# Reshaping a minibinder against anhydro-N-acetylmuramic acid kinase

The target is anhydro-N-acetylmuramic acid kinase from Shimia, possibly a single domain of it: MRLNTASFETSRLLVRACRLQDASALTNLMTPSISKWVAAWPTPLTLEATKSILTAAINAAQDGLAFGAVVIAKDTQHIIGWCKLDISESHAELGYWIGEAYQRNGFALELSQGAIAFTFEDLKLDVLRAGAQVENIGSLALLKKLGMTRQNQQSVWAPARKRFEMCEFWSLTSTT

The starting design is a 64-residue minibinder: SLLEFMIEYFLKNLSAIIAEIAEMIKQGSPKKEVEKVIKEMEKFIKKSMKQLKKQAEKELKEYK

Here is the predicted structure of the unmutated complex.
Amino acid sequence: MRLNTASFETSRLLVRACRLQDASALTNLMTPSISKWVAAWPTPLTLEATKSILTAAINAAQDGLAFGAVVIAKDTQHIIGWCKLDISESHAELGYWIGEAYQRNGFALELSQGAIAFTFEDLKLDVLRAGAQVENIGSLALLKKLGMTRQNQQSVWAPARKRFEMCEFWSLTSTT
Amino acid sequence: SLLEFMIEYFLKNLSAIIAEIAEMIKQGSPKKEVEKVIKEMEKFIKKSMKQLKKQAEKELKEYK
């Protein structure tokens, strides 16, 4: 599968491989309330920093190591968030964020369900993993709601804040 | 196994902080800031080694 041109859909979302021209939209969506929960996305977010993140994701996609994607609301065609699957031999790790104005509309759950299906059915991987800071009660509750199983806690380097943050990791195994 | 996941994640994070230190040096970051990140790396390595040793010992007991 060509990750740099891949996409998946849910009922309300198109999730497609990112492009450098997506940088302005993603930069404008970032707020401190989002940034504090995501390791790689600083605040304030500059256009240059966003382009660097996108370039790295595009390069990783060319090497088959990641699917870096923008989340698009179908009804408006606006970019409303970010989704990334870091890919190893038999597993992927899911990370995402949704713009503050679009939260509490069920998009995080919908996106995650779509990412699970994409991982198991299209990427044909065996395991999906996801982690969240131990303080992020909402995200951890979402992982449980997705039917994932808690694994462990482990320190994660957060470039956005230049520190280690304790995260709880959950996994879901494909039944096929 | 959980040990394999822990090793994989340890290596990923170690690589990330080493790359951060290298970039800070290349950019001429203040000495105190570089030293702070090096101290974070040292703490991370120490904590990770204890966790990996504990998990390895657990899996060896189950091996018997």

The site lies mostly on the target's strands. In its polar region, binder Glu8 hydrogen-bonds to target Ser88 and His91, and binder Lys12 pairs with target Asp86 and Glu93. Further along, target Trp157 and Phe164 form an aromatic patch that meets both binder helices.

All structures and outcomes here are computed predictions, not measurements. Each step alters the template, meaning the best design so far.

## Around the aromatic patch

The first step, Glu40Gln in helix 2, is predicted to be helpful. The glutamate only grazes target Trp157, Arg163 and Phe164, whereas glutamine rests against Phe164 and hydrogen-bonds to the backbone of Lys162 and Phe164. An amide can donate hydrogen bonds as a carboxylate cannot, which probably suits this stretch of backbone. Gln40 enters the template.

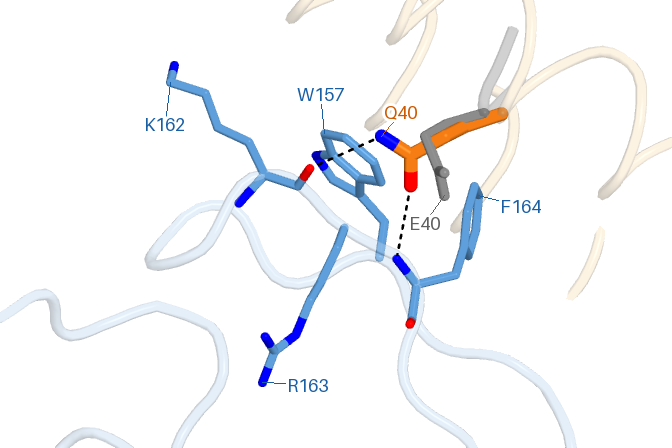
Glu40Gln, with the old side chain in gray, the new one in orange, and target Trp157, Lys162, Arg163 and Phe164 in blue. Throughout, dashed lines are the polar contacts of just the one model drawn; the description keeps to bonds found in a majority of the models.

With Asn13Ser and Lys54Asp, the modelled interface deteriorates, and neither is kept. In helix 1, serine preserves the hydrogen bond to the target's Trp157 backbone but loses contact with Val156. Binder Val37 also parts from Trp157, and Gln40 loses its backbone bonds. Position 54 makes no lasting contact either way, so the smaller serine is the likelier cause, though it is not tested alone.

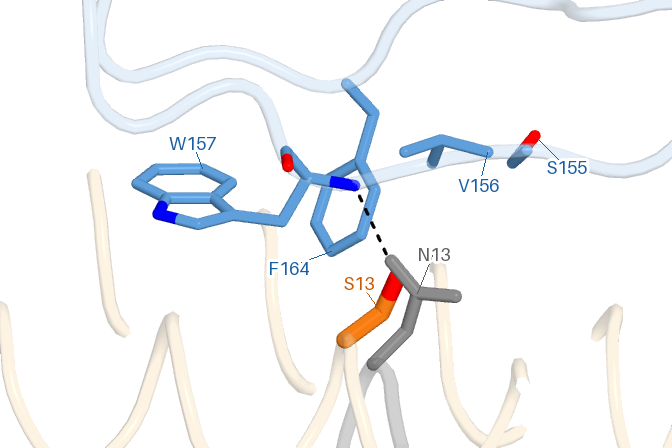
Asn13Ser beside target Ser155, Val156, Trp157 and Phe164.

Combining Tyr9Gln in helix 1 with Phe44Trp in helix 2 is predicted to be advantageous. Glutamine retains tyrosine's hydrogen bond to target Glu93 and its packing against Gln154 and Phe169. Tryptophan stays on target Phe164 while giving up Ser155, whose backbone now bonds to binder Asn13. Binder Met6 loses its backbone bond to Gln154. These exchanges do not reveal which substitution helps, and both join the template.

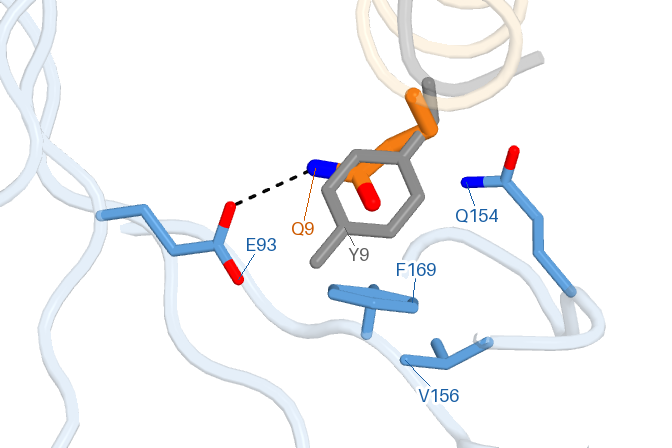
Tyr9Gln among target Glu93, Gln154, Val156 and Phe169.

## The start of helix 1

Leu2Ser with Met6Ser is predicted to be harmless but no better, so the template stays. Ser2 drops leucine's contact with target Asn152, and position 6 remains marginal. Elsewhere, binder Glu8 gains a salt bridge to target Arg129, and binder Met24 meets target Lys162. Either the original hydrophobic side chains matter little, or the new contacts compensate.

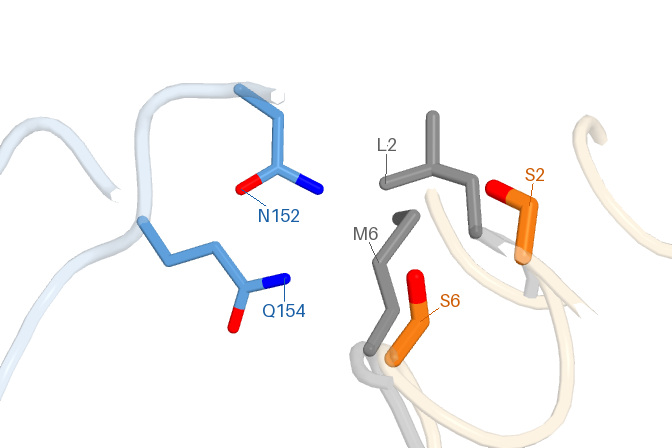
Leu2Ser and Met6Ser near target Asn152 and Gln154.

When Phe5Tyr accompanies Met6Ser, computed binding goes down, and the pair is discarded. Tyr5 still lies against target Arg129 and Phe169 and adds a hydrogen bond to Glu93, while Ser6 bonds to Asn152. However, binder Gln9 loses its own bond to Glu93, and Asn13 its bond to the Ser155 backbone. New hydrogen bonds may simply come at the expense of existing ones.

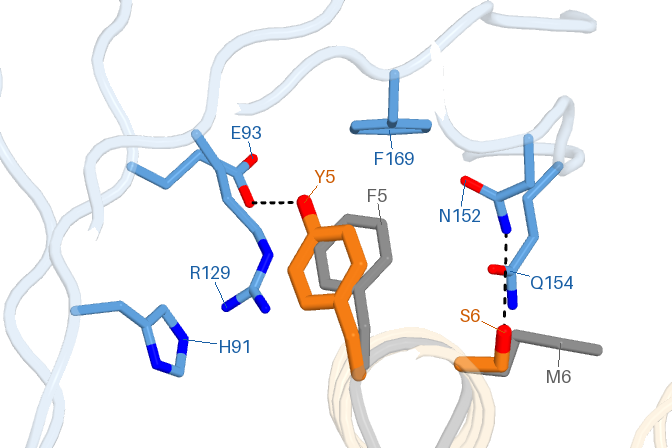
Phe5Tyr and Met6Ser with target residues including Glu93, Arg129, Asn152 and Phe169.

## Facing target Trp157 and Phe164

The next step introduces Asn13Thr and Ile17Val in helix 1, and the modelled interface improves. Threonine gives up asparagine's bonds to the target backbone and nestles against Val156, Trp157 and Phe164, while valine keeps isoleucine's aromatic partners. Binder Met6 engages target Gln154 again, and binder Gln51 bonds to the Gln153 backbone. Threonine's methyl group plausibly suits this nonpolar patch, but the credit belongs to the pair, which is carried forward.

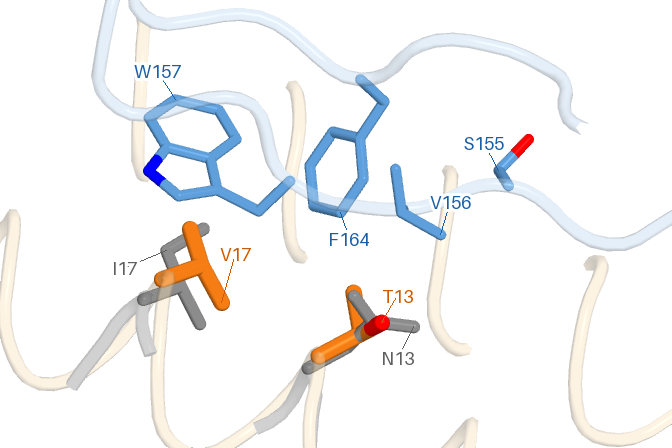
Asn13Thr and Ile17Val facing target Ser155, Val156, Trp157 and Phe164.

Trp44Leu alone is predicted to be damaging. Leucine still reaches target Phe164, but binder Thr13 trades its packing against Trp157 and Phe164 for a backbone hydrogen bond, and Val37 leaves Trp157. The large indole seems to support its neighbours' fit, and Trp44 stays.

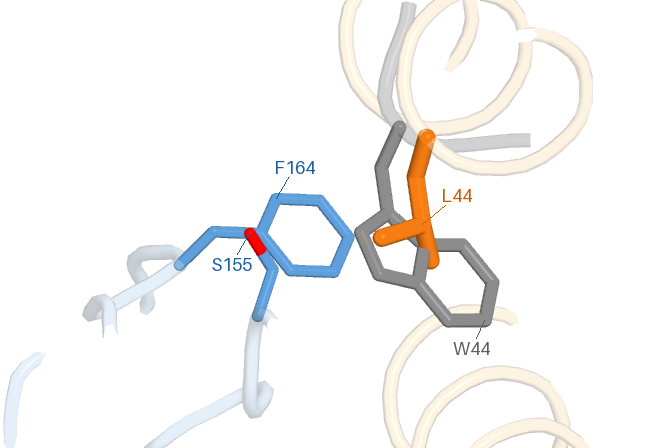
Trp44Leu next to target Ser155 and Phe164.

Pairing Lys12Asn with Trp44Leu lowers computed binding, leaving the template unchanged. Asn12 loses the salt bridges to target Asp86 and Glu93. Leu44 contacts Phe164, but Thr13 again swaps its nonpolar contacts for a backbone bond. Since Trp44Leu is unfavourable by itself, this step says little about the lysine.

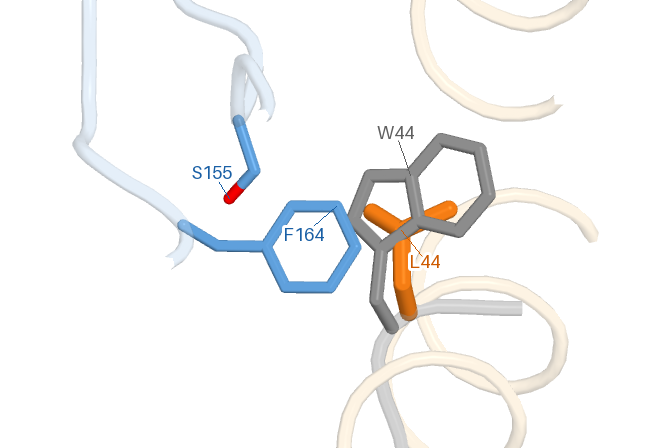
Trp44Leu, one substitution of the pair, with target Ser155 and Phe164.

## The polar region and the binder's surface

Glu8His and Phe10Trp, both in helix 1, leave computed binding about level and are not adopted. Histidine forfeits the hydrogen bonds to target Ser88 and His91, suggesting that they contribute little. Position 10 only brushes target Gln154 with either ring.

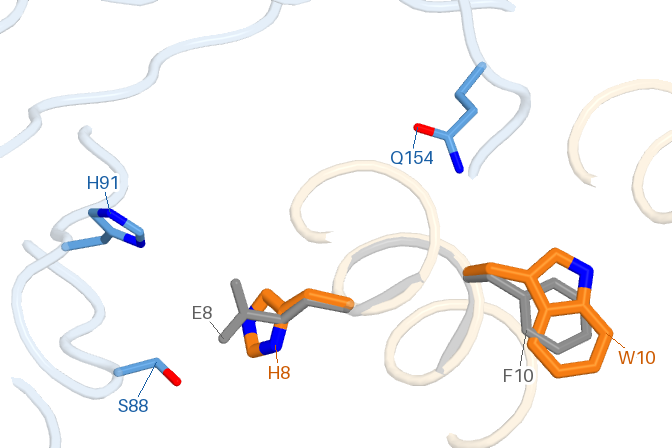
Glu8His and Phe10Trp near target Ser88, His91 and Gln154.

Lys36Glu in helix 2 is predicted to be tolerated, without gain. Neither side chain holds a contact with the target, which probably explains why reversing the charge matters so little. The template keeps Lys36.

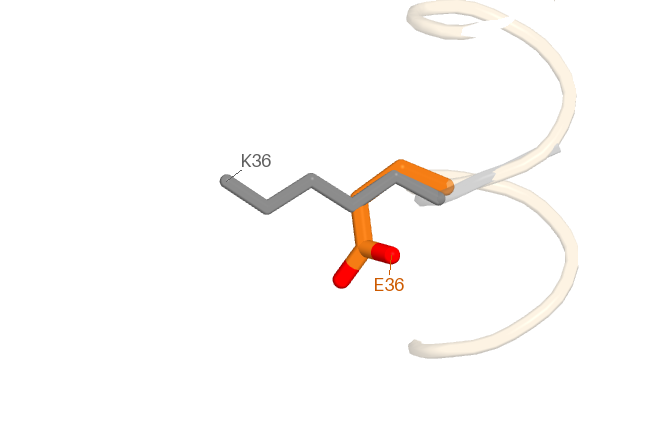
Lys36Glu, with no target residue close enough to draw.

With Lys32Glu, a turn earlier in the same helix, the modelled interface holds steady. This position also has no stable partner on the target before or after, and the substitution is not retained.

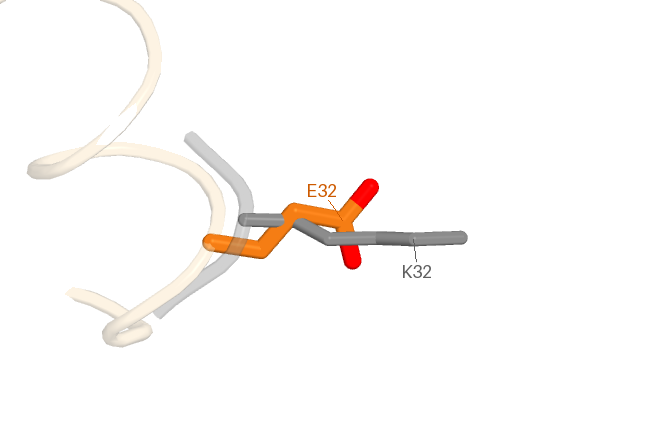
Lys32Glu, with no target residue within drawing range.

## Along helix 1

Leu2Phe together with Phe5Tyr is predicted to be harmful, and both are dropped. Phe2 reaches target Gln151 as well as Asn152, but Tyr5 loses His91 while keeping Arg129. Binder Met6 separates from Gln154, and Gln9 from Phe169. Both designs containing Tyr5 fare worse, which casts suspicion on its hydroxyl without isolating it.

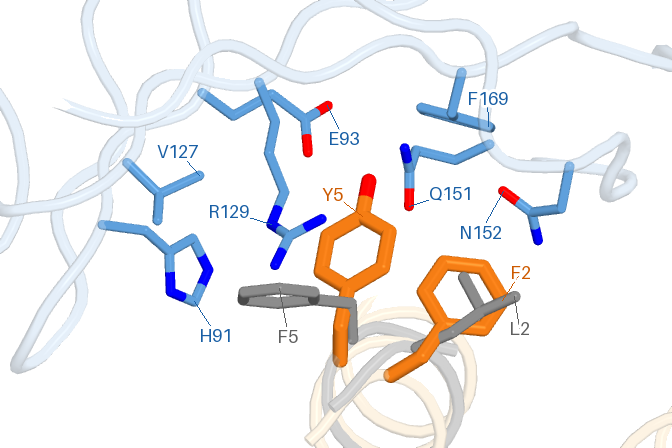
Leu2Phe and Phe5Tyr with target residues including His91, Arg129, Gln151 and Asn152.

After Glu8Gln and Val17Ala, the modelled interface deteriorates, so the template stands. Gln8 bonds to target Ser88 but no longer to His91. Ala17 still touches Trp157 and Phe164, though a lone methyl presumably covers less of their rings. The earlier tolerance at position 8 makes alanine the likelier cause.

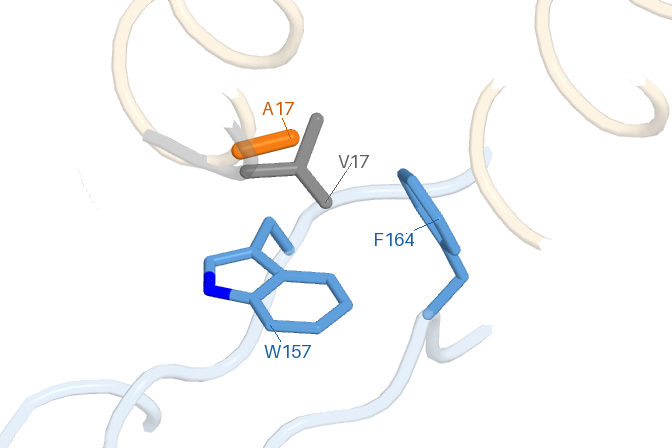
Val17Ala beside target Trp157 and Phe164.

Glu8Gln with Gln9Val is predicted to be harmless, though it offers no advantage and is set aside. Gln8 now only skims target Ser88. Val9 cannot hydrogen-bond to Glu93 but still meets Gln154 and Phe169, and binder Trp44 gains a bond to the Ser155 backbone. Packing may be enough at position 9, and the result adds to the case against Ala17.

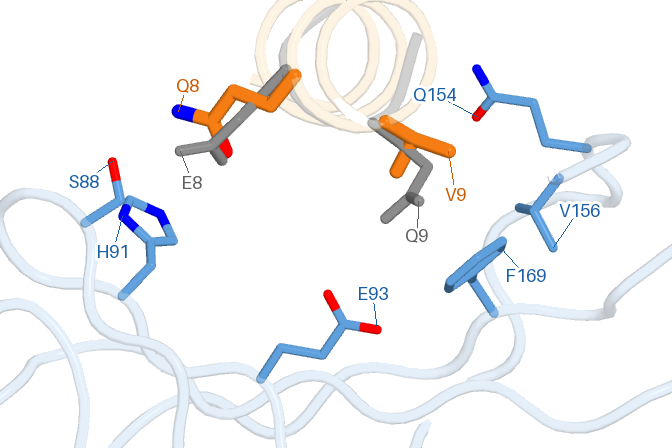
Glu8Gln and Gln9Val with target residues including Ser88, His91, Glu93, Gln154 and Phe169.

With Gln9Phe and Val17Trp, computed binding goes down sharply, and the pair is rejected. In the template, Gln9 sits among target Glu93, Gln154 and Phe169, and Val17 against the aromatic patch. The variant cannot be placed reliably, so its contacts are unknown. Because position 9 once accommodated tyrosine, crowding by Trp17 is a reasonable guess.

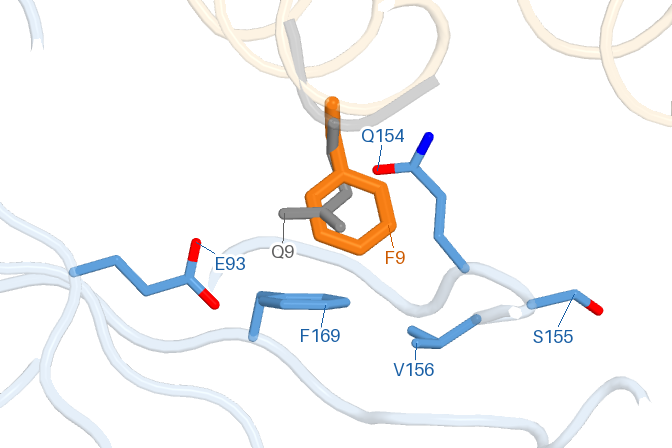
Gln9Phe with target Glu93, Gln154, Ser155, Val156 and Phe169.

Lys12Glu, combined with Val37Leu in helix 2, is predicted to be tolerated. Glu12 replaces the salt bridges to target Asp86 and Glu93 with a like charge near Glu93. Leu37 keeps valine's contact with Trp157, while binder Trp44 gains a bond to the Ser155 backbone and Gln40 slips off Phe164. The contacts do not explain the absence of a penalty, though exposed salt bridges often contribute little. Neither substitution is kept.

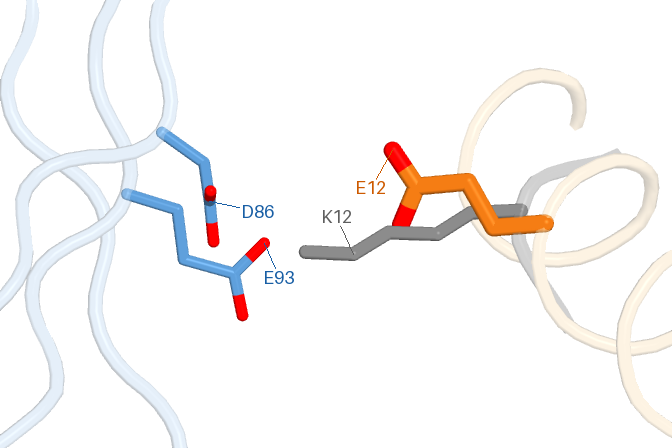
Lys12Glu opposite target Asp86 and Glu93.

Lys26Ala, late in helix 1, makes no appreciable difference to computed binding. Neither residue engages the target consistently, and the template keeps its lysine.

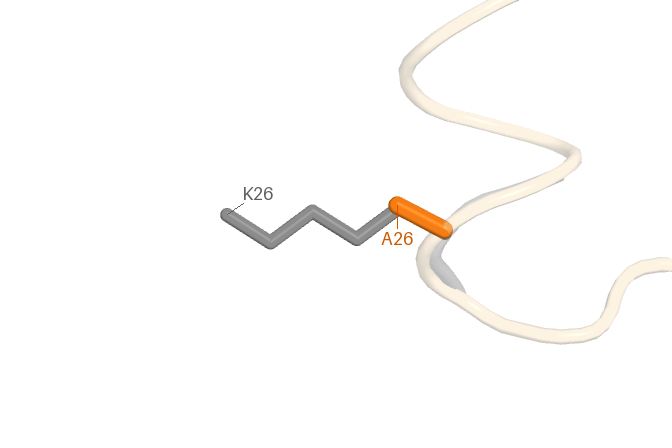
Lys26Ala, with no target residue near enough to show.

## The whole interface

The best design carries Tyr9Gln, Asn13Thr, Ile17Val, Glu40Gln and Phe44Trp. Its interface is predicted with confidence and is computed to be far better than the starting one.

Its sequence is: SLLEFMIEQFLKTLSAVIAEIAEMIKQGSPKKEVEKVIKQMEKWIKKSMKQLKKQAEKELKEYK

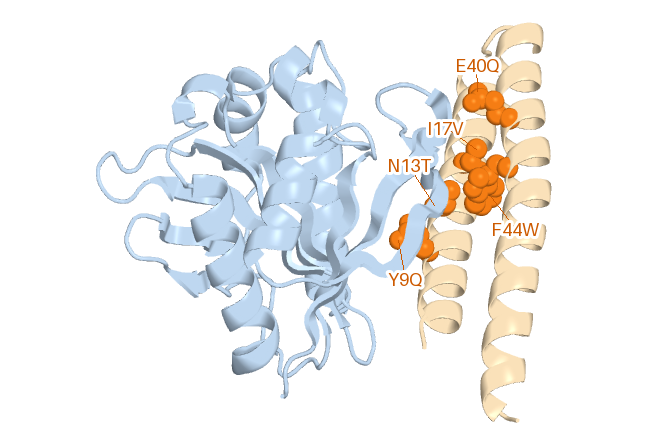
The final complex, with the target in pale blue, the binder in pale orange and the side chains that differ from the start as orange spheres.

The predictions favor a close fit around target Trp157 and Phe164. The clearest evidence, from single substitutions, supports a neutral amide at binder position 40, within reach of the target backbone, and tryptophan over leucine at 44. Compact, branched side chains at 13 and 17 are favored as a pair, with binder Ala16, Glu20 and Val37 completing the cover of Trp157. Along the strands, the predictions support phenylalanine at 5 and a moderate side chain at 9, glutamine or valine, against target Gln154 and Phe169.

The polar contacts of binder positions 8 and 12 appear more negotiable, and the charge changes tried at 26, 32 and 36 bring no predicted gain. Besides leucine at 44, the choices to avoid are tyrosine at 5, serine at 13, alanine at 17 and especially bulky rings at 9 and 17 together, although these warnings rest on paired substitutions.